# Fitting a nanobody to a DUF2397 family protein

The nanobody covers a patch of helices and an adjoining loop on a DUF2397 family protein from Halobacillus yeomjeoni. The helices mix aromatic rings with charged side chains, while the loop offers glutamates and accessible backbone.

Target sequence: MNGIRKPLLQETLYLCTDQWVYRVIIHYCYKRYKGSDGYVSPEELLEYLQGTEEFENYSLEEVEHDLKALELLGNLVSTNEQHETQESGSKSEVRYKVSEVTVGFQKVIERLESTKLEKHAI

Starting nanobody: QVQLQESGGGLVQAGGSLRLSCAKSGRYSIHLDMGWFRQAPGKEREFVAAIMWIGGDTNYADSVKGRFTILRDKGMNTAYLQMNSLEPEDTAVYYCAAANALEFRESDVDFWGQGTQVTVSS

Backbone model:
């Protein structure tokens, strides 16, 4: 009950923003969370997005910007992989995972969508 | 327009091995996860195995775990199901499936192959 009084203002913005790519990103990260690893690299996410027509031309820079924005909003947590090299411009090995609050939102959304007939035949 | 081309079925003796292949084609197919379902005579179609296409996570039905291995070749856009230690109970029509969903459930499959008969003789 200790957290019940705290509003979840920043963490809900991805659900209502016109930047619907955030919902696509969170959807993919949640899918990986349900899998075995749970962490997603920017390169992996870019490959996923570029497999669709809507994001065919998405860039790694745009992915990294969006992941950082979602981390700042509290939707993702990152690994701090500042290992091996201190070369400026090298941000290798930073990976992201859905935060606990975002897992909660996505479980609700998953339940709501399971009653939806997206593959409804005519 | 995603299409799935299956191959590799047939007759095999108990204890033997068989490898199924399924190639997906189409411009925006690379993000689709792949897997297999099977349907034995007089039974409901059941999940066998799936692989997340980009992340590589695998999932198996309990009845095949340790005997079957799902593999992907991203370059060929092709999944393989290596079936070892086959038992007569593995006799079924095996259906390749592709989906972009949180879980690889039958109701969420977007594309189906034509089915490949696998027969395991005792």

All structures and binding outcomes here are computed, not measured. Residues are numbered sequentially along each chain, without an antibody numbering scheme. Each design modifies the best one so far, the incumbent.

At the start, the binder's CDR1 lies along the target's Gly51 to Glu56, and its Asp33 forms a salt bridge with target Lys31. CDR2 spans target residues that include Arg32, Glu44 and Tyr48, while CDR3 reaches the target's His27, Tyr30, Lys34 and Glu110.

## The CDR1 and CDR2 contacts

The Y28N and G55I variant should bind more tightly than the starting nanobody. In CDR1, binder Tyr28 lies against target Thr52, Glu53 and Glu56 and hydrogen bonds to Glu56; the smaller asparagine bonds to the Glu53 backbone instead. In CDR2, isoleucine supplies a side chain that rests against target Arg32 and Glu44, presumably using their hydrocarbon stems. Binder Asp57 loses its salt bridge to Arg32, but the pair of replacements is carried forward, with the credit undivided.

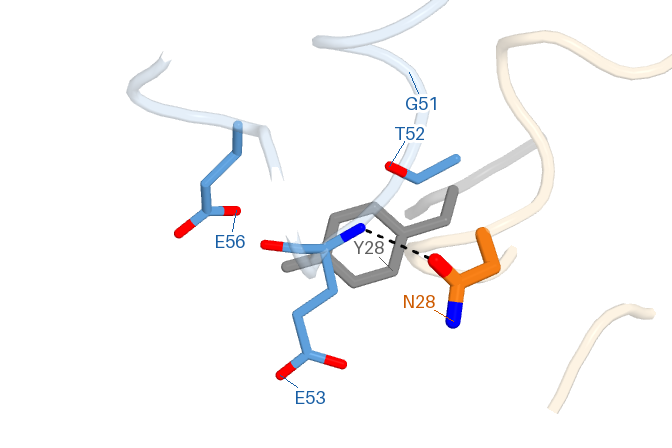
Y28N beside target Gly51, Thr52, Glu53 and Glu56, with the old side chain gray, the new one orange and target residues blue. Each close-up shows one of several predicted models, with close polar atoms joined by dashes; the text follows the consensus of the predictions, so the two can differ.

Swapping in I30L is predicted to make the nanobody a stronger binder. Both isomers lie against target Gly51, so the contacts do not explain the gain, although leucine's different branching may fit this stretch better. Leu30 joins the incumbent, even though binder Glu103 now sits near the like charge of target Glu110.

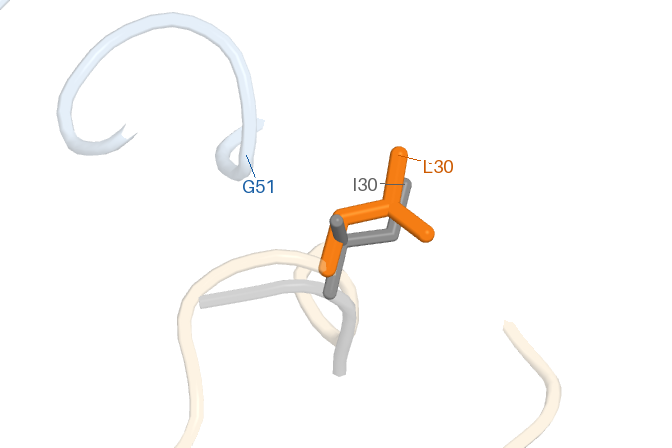
I30L beside target Gly51.

For R27N with I55Y, the prediction is binding essentially unchanged. Asparagine gives up binder Arg27's salt bridge with target Glu53, and tyrosine keeps the contact with target Arg32 but not Glu44. Binder Asp57 gains a hydrogen bond to target Ser36, which may offset some of the loss. The incumbent stays.

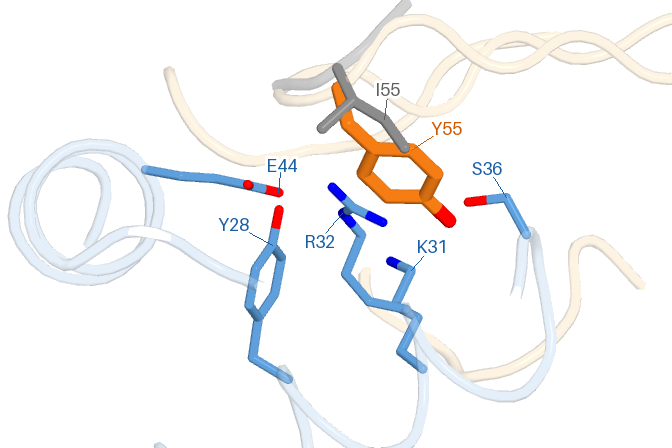
I55Y with target Tyr28, Lys31, Arg32, Ser36 and Glu44.

## CDR3 and the neighboring loops

Versus the incumbent, L102V with E103L binds better in the model. Binder Leu102 spreads across target His27, Tyr30, Lys31 and Glu110, whereas valine settles against Tyr30 and Lys34. Leucine at binder position 103 keeps contact with Lys34, surrendering a salt bridge but removing the charge near Glu110. A more compact fit and less repulsion are both plausible causes, and both replacements are kept.

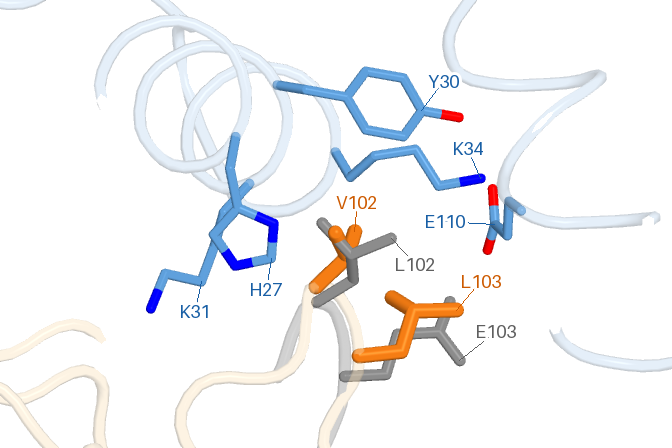
L102V and E103L with target His27, Tyr30, Lys31, Lys34 and Glu110.

If the binder takes S29R and R105N, the complex is expected to form much less readily. Binder Ser29 only grazes target Gly51, as Arg105 does target Glu110, and neither new residue finds a lasting partner. Binder Arg27, His31 and Met52 also lose contacts, suggesting that changes at the rim can disturb the central fit. Neither replacement is kept.

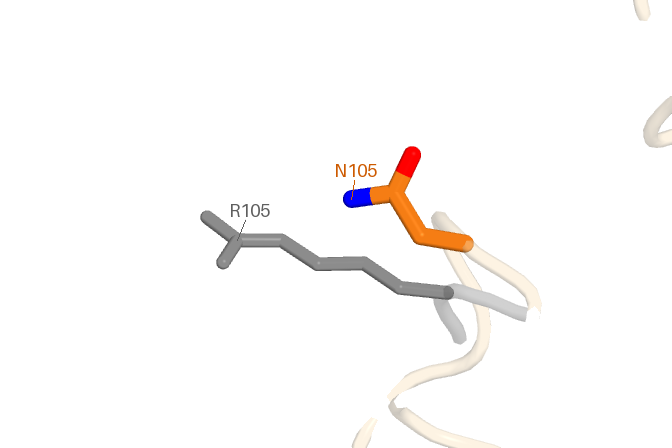
R105N, with the old binder laid onto the new pose and no target residue near enough to draw.

Against the incumbent, D57N with N100D likely ties on binding. Binder position 57 merely brushes target Ser36 with either residue. At binder position 100, aspartate retains asparagine's hydrogen bonds to target His27 and Tyr48, adds further contact with both and forms a salt bridge with Lys31. The chemistry looks complementary, yet the pair brings no net gain and is set aside.

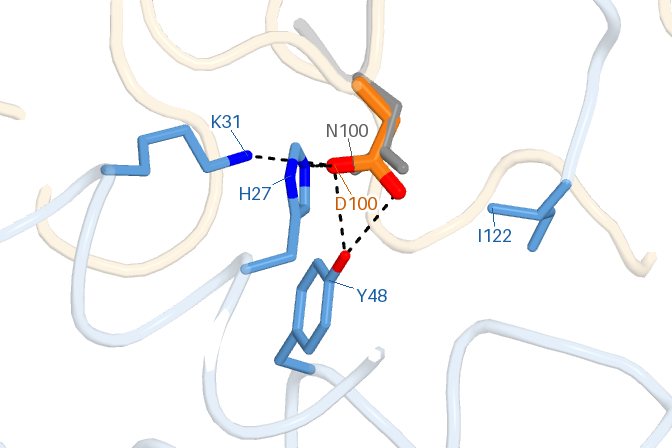
N100D with target His27, Lys31 and Tyr48.

The R105S and D108P variant should bind far less tightly than the incumbent. Faint contacts with target Glu110 and Leu117 disappear. More tellingly, binder Val102 leaves target Tyr30 and Lys34 for Lys31, and binder Asn100 loses its backbone hydrogen bond to target His27. Proline restricts the backbone and may reshape CDR3, though losing the arginine could also matter. The incumbent stands.

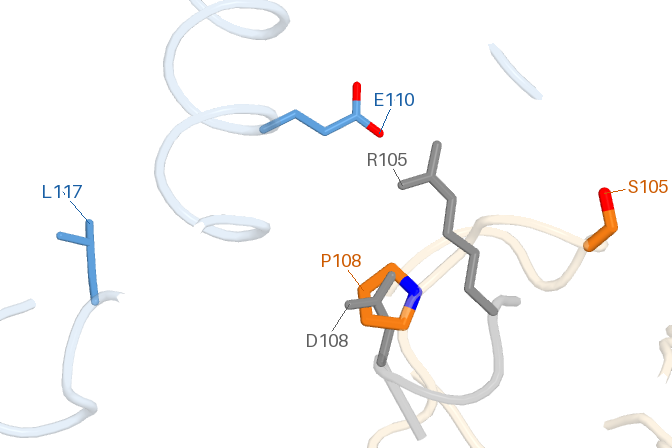
R105S and D108P with target Glu110 and Leu117.

Introducing I55Q and A101F is expected to leave a much weaker binder. The variant cannot be placed reliably on the target, so its contacts are unknown. Binder Ala101 sits just within reach of target His27 and Lys31, where a phenyl ring may not fit, and glutamine makes the contact with target Arg32 and Glu44 more polar. Either could be responsible, and both are dropped.

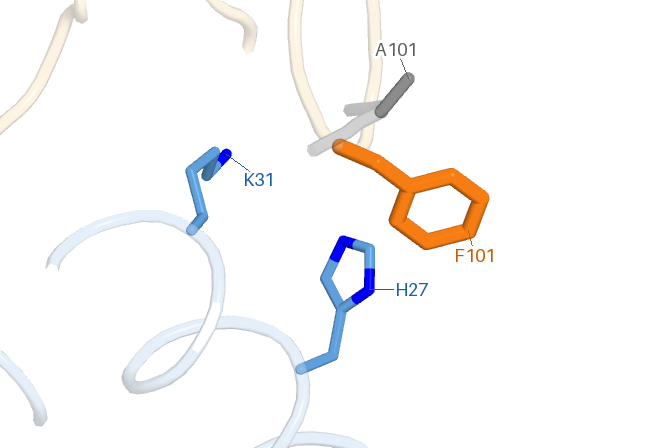
A101F near target His27 and Lys31, with the variant laid onto the earlier design's pose.

## Around the target's Lys31 and Gly51

With N28R and D33G, predicted binding falls sharply. Again no dependable arrangement of the complex emerges. Glycine removes the carboxylate that pairs binder Asp33 with target Lys31, while arginine displaces the asparagine bonded to the target's Glu53 backbone. A positive charge might seem suited to that acidic loop, but its effect cannot be separated from the lost salt bridge. The design is discarded.

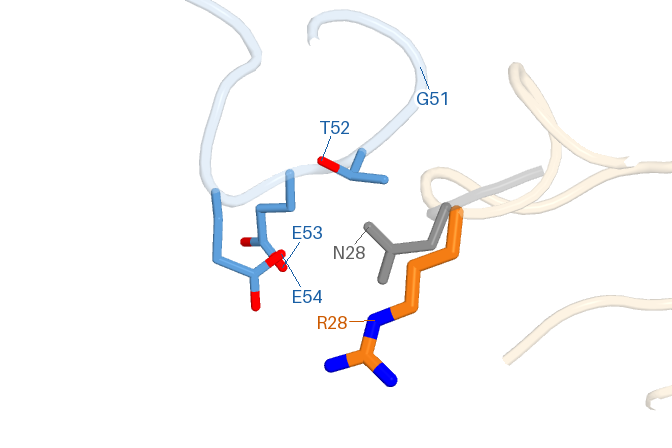
N28R near target Gly51, Thr52, Glu53 and Glu54, with the variant laid onto the earlier design's pose.

Compared with the incumbent, the reversion V102L is predicted to bind far worse. Leucine keeps valine's contacts with target Tyr30 and Lys34 and extends to His27, Lys31 and Glu110, so touching more of the target does not ensure a better fit. This single replacement shows that valine matters, at least beside binder Leu103, perhaps because its compact shape lets CDR3 sit more comfortably. Val102 stays.

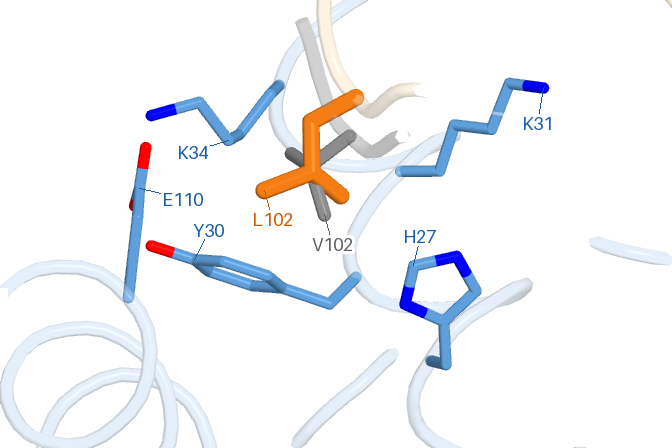
V102L with target His27, Tyr30, Lys31, Lys34 and Glu110.

With L30Q and A101M in the binder, the modelled complex forms much less readily. Glutamine only skims target Gly51, where leucine sits firmly. Methionine reaches target His27 and Tyr30, but the backbone hydrogen bond of binder Asn100 shifts from His27 to Lys31, and binder His31 and Met52 lose contacts. Extra bulk at position 101 may push the loop out of place, although the glutamine could contribute too. Neither is retained.

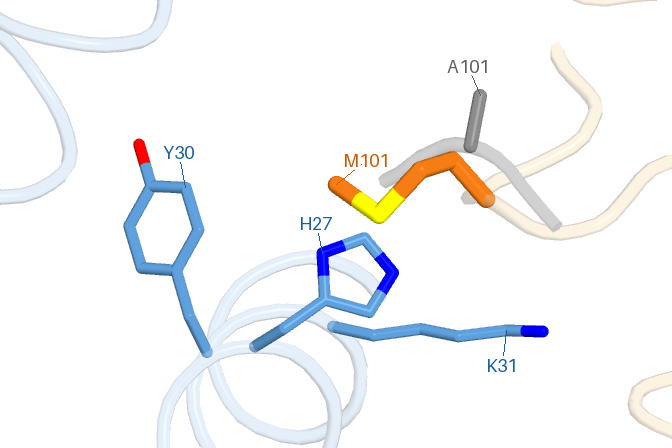
A101M with target His27, Tyr30 and Lys31.

N28G with N100D likely beats the incumbent on binding. Binder Asp100 again engages target His27, Lys31 and Tyr48. Glycine gives up the hydrogen bond to the target's Glu53 backbone, but binder Arg27 gains a salt bridge with target Glu56, perhaps because CDR1 has more freedom. Since N100D only tied when paired with D57N, its partner seems to matter, though neither replacement is tested alone. Both enter the incumbent.

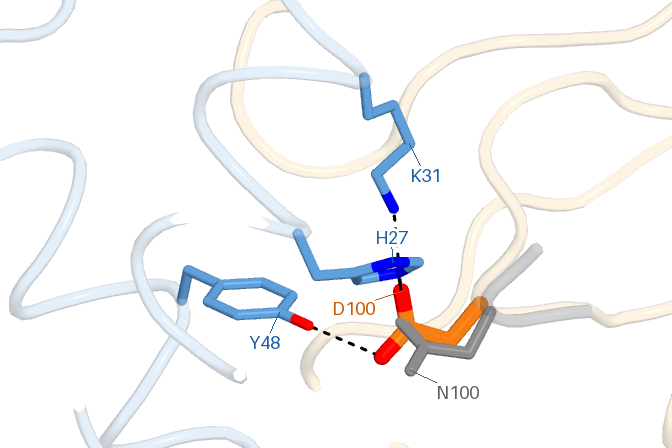
N100D with target His27, Lys31 and Tyr48.

## The face bearing Glu44 and Tyr48

The I55V variant should bind about as well as the incumbent. Valine is one carbon shorter yet still rests against target Arg32 and Glu44, suggesting that a branched hydrophobic side chain of either size suffices. Ile55 remains.

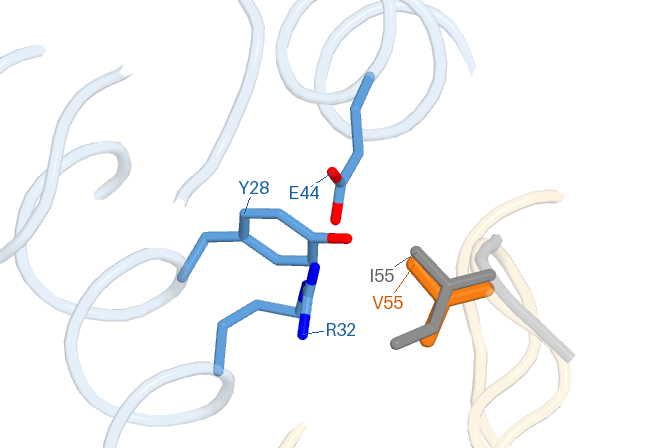
I55V with target Tyr28, Arg32 and Glu44.

Swapping in H31N and I55N is predicted to leave a far weaker binder. The ring of binder His31 lies against target Tyr48, Gly51 and Thr52 and hydrogen bonds to the Gly51 backbone. Asparagine bonds to the backbone of Glu47 and Tyr48 instead, without that packing, and binder Leu30 loses its hold on Gly51. Binder Asn55 keeps target Arg32 but loses Glu44. The new hydrogen bonds apparently cannot make up for the lost fit, and the incumbent is unchanged.

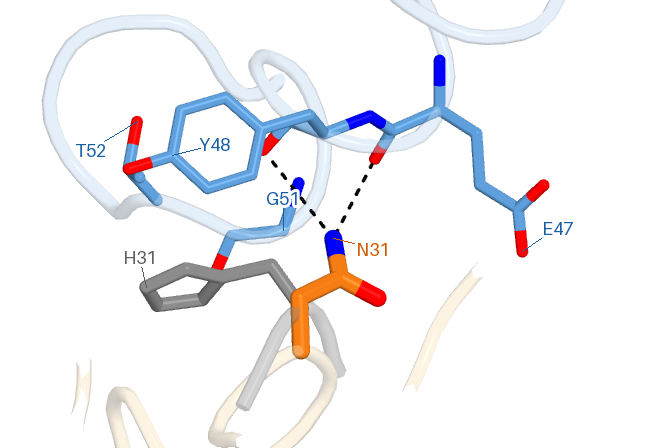
H31N with target Glu47, Tyr48, Gly51 and Thr52.

For S29R with V102S, the forecast is greatly weakened binding. Small, polar serine loses valine's contacts with target Tyr30 and Lys34. Binder Arg29 takes over the backbone hydrogen bond to target Gly51 from Leu30, which also loses its packing there. Both CDR1 and CDR3 thus appear disturbed, and neither replacement is kept.

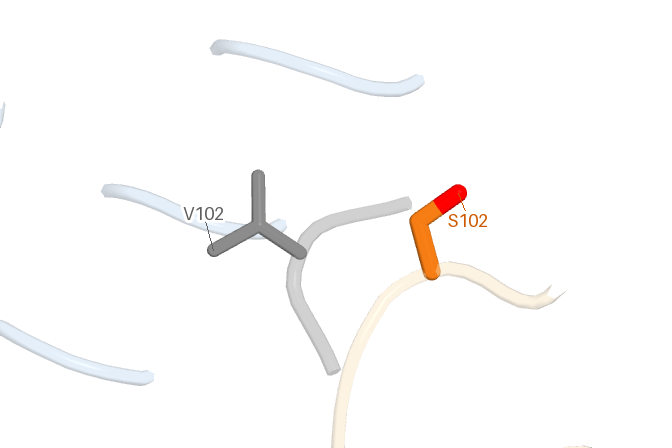
V102S, with the old binder laid onto the new pose and no target residue near enough to draw.

Versus the incumbent, L30Q with I54Y binds far worse in the model. Glutamine preserves leucine's packing and backbone hydrogen bond at target Gly51. Tyrosine preserves isoleucine's contacts with target Glu47 and Tyr48 and adds a hydrogen bond to the Glu47 backbone. These contacts leave the decline unexplained, though burying polar groups or accommodating a larger ring may be costly. The pair is not adopted.

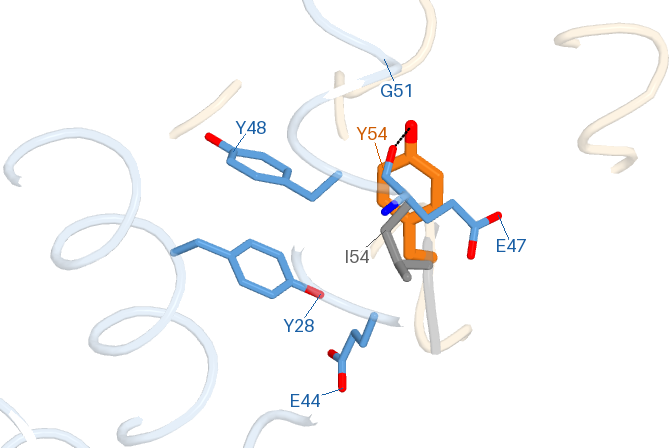
I54Y with target Tyr28, Glu44, Glu47, Tyr48 and Gly51.

## The interface as a whole

The best design carries Y28G, I30L, G55I, N100D, L102V and E103L. Its interface is modelled with confidence, and it is predicted to bind far better than the starting nanobody.

Final nanobody: QVQLQESGGGLVQAGGSLRLSCAKSGRGSLHLDMGWFRQAPGKEREFVAAIMWIIGDTNYADSVKGRFTILRDKGMNTAYLQMNSLEPEDTAVYYCAAADAVLFRESDVDFWGQGTQVTVSS

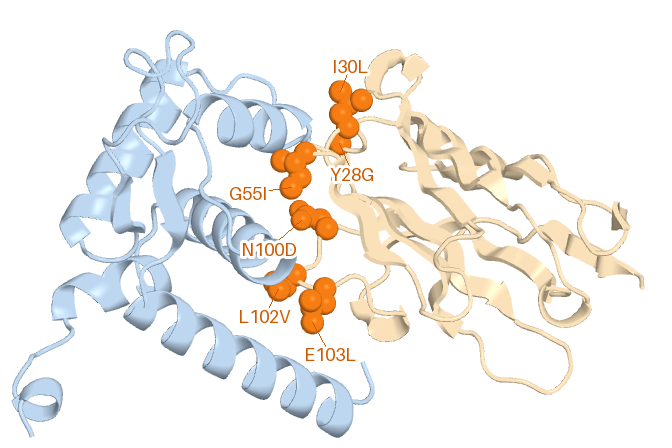
The final complex, with the target pale blue, the binder pale orange and side chains that differ from the start shown as orange spheres.

The predictions favor modest hydrophobic side chains set among complementary charges. The clearest preferences, from single replacements, are binder Leu30 over isoleucine against target Gly51, and binder Val102 over leucine against target Tyr30 and Lys34. Isoleucine and valine serve equally at binder position 55, against target Arg32 and Glu44. The favored design also keeps binder His31 and Ile54 on target Tyr48, and binder Met52 on target Lys31 and Arg32.

Among charged contacts, the favored arrangement gives target Lys31 the binder's Asp33 and Asp100, target Glu53 and Glu56 the binder's Arg27, and target Glu47 the binder's framework Lys74. Binder position 28 can be as small as glycine.

The predictions argue against bulk at binder position 101, arginine at 29, polar residues at 30 or 102, and replacing His31, Asp33, Ile54, Arg105 or Asp108 in the ways tried. These warnings come from paired replacements, so each is provisional. Across this surface, the models favor a well-seated loop over simply adding contacts.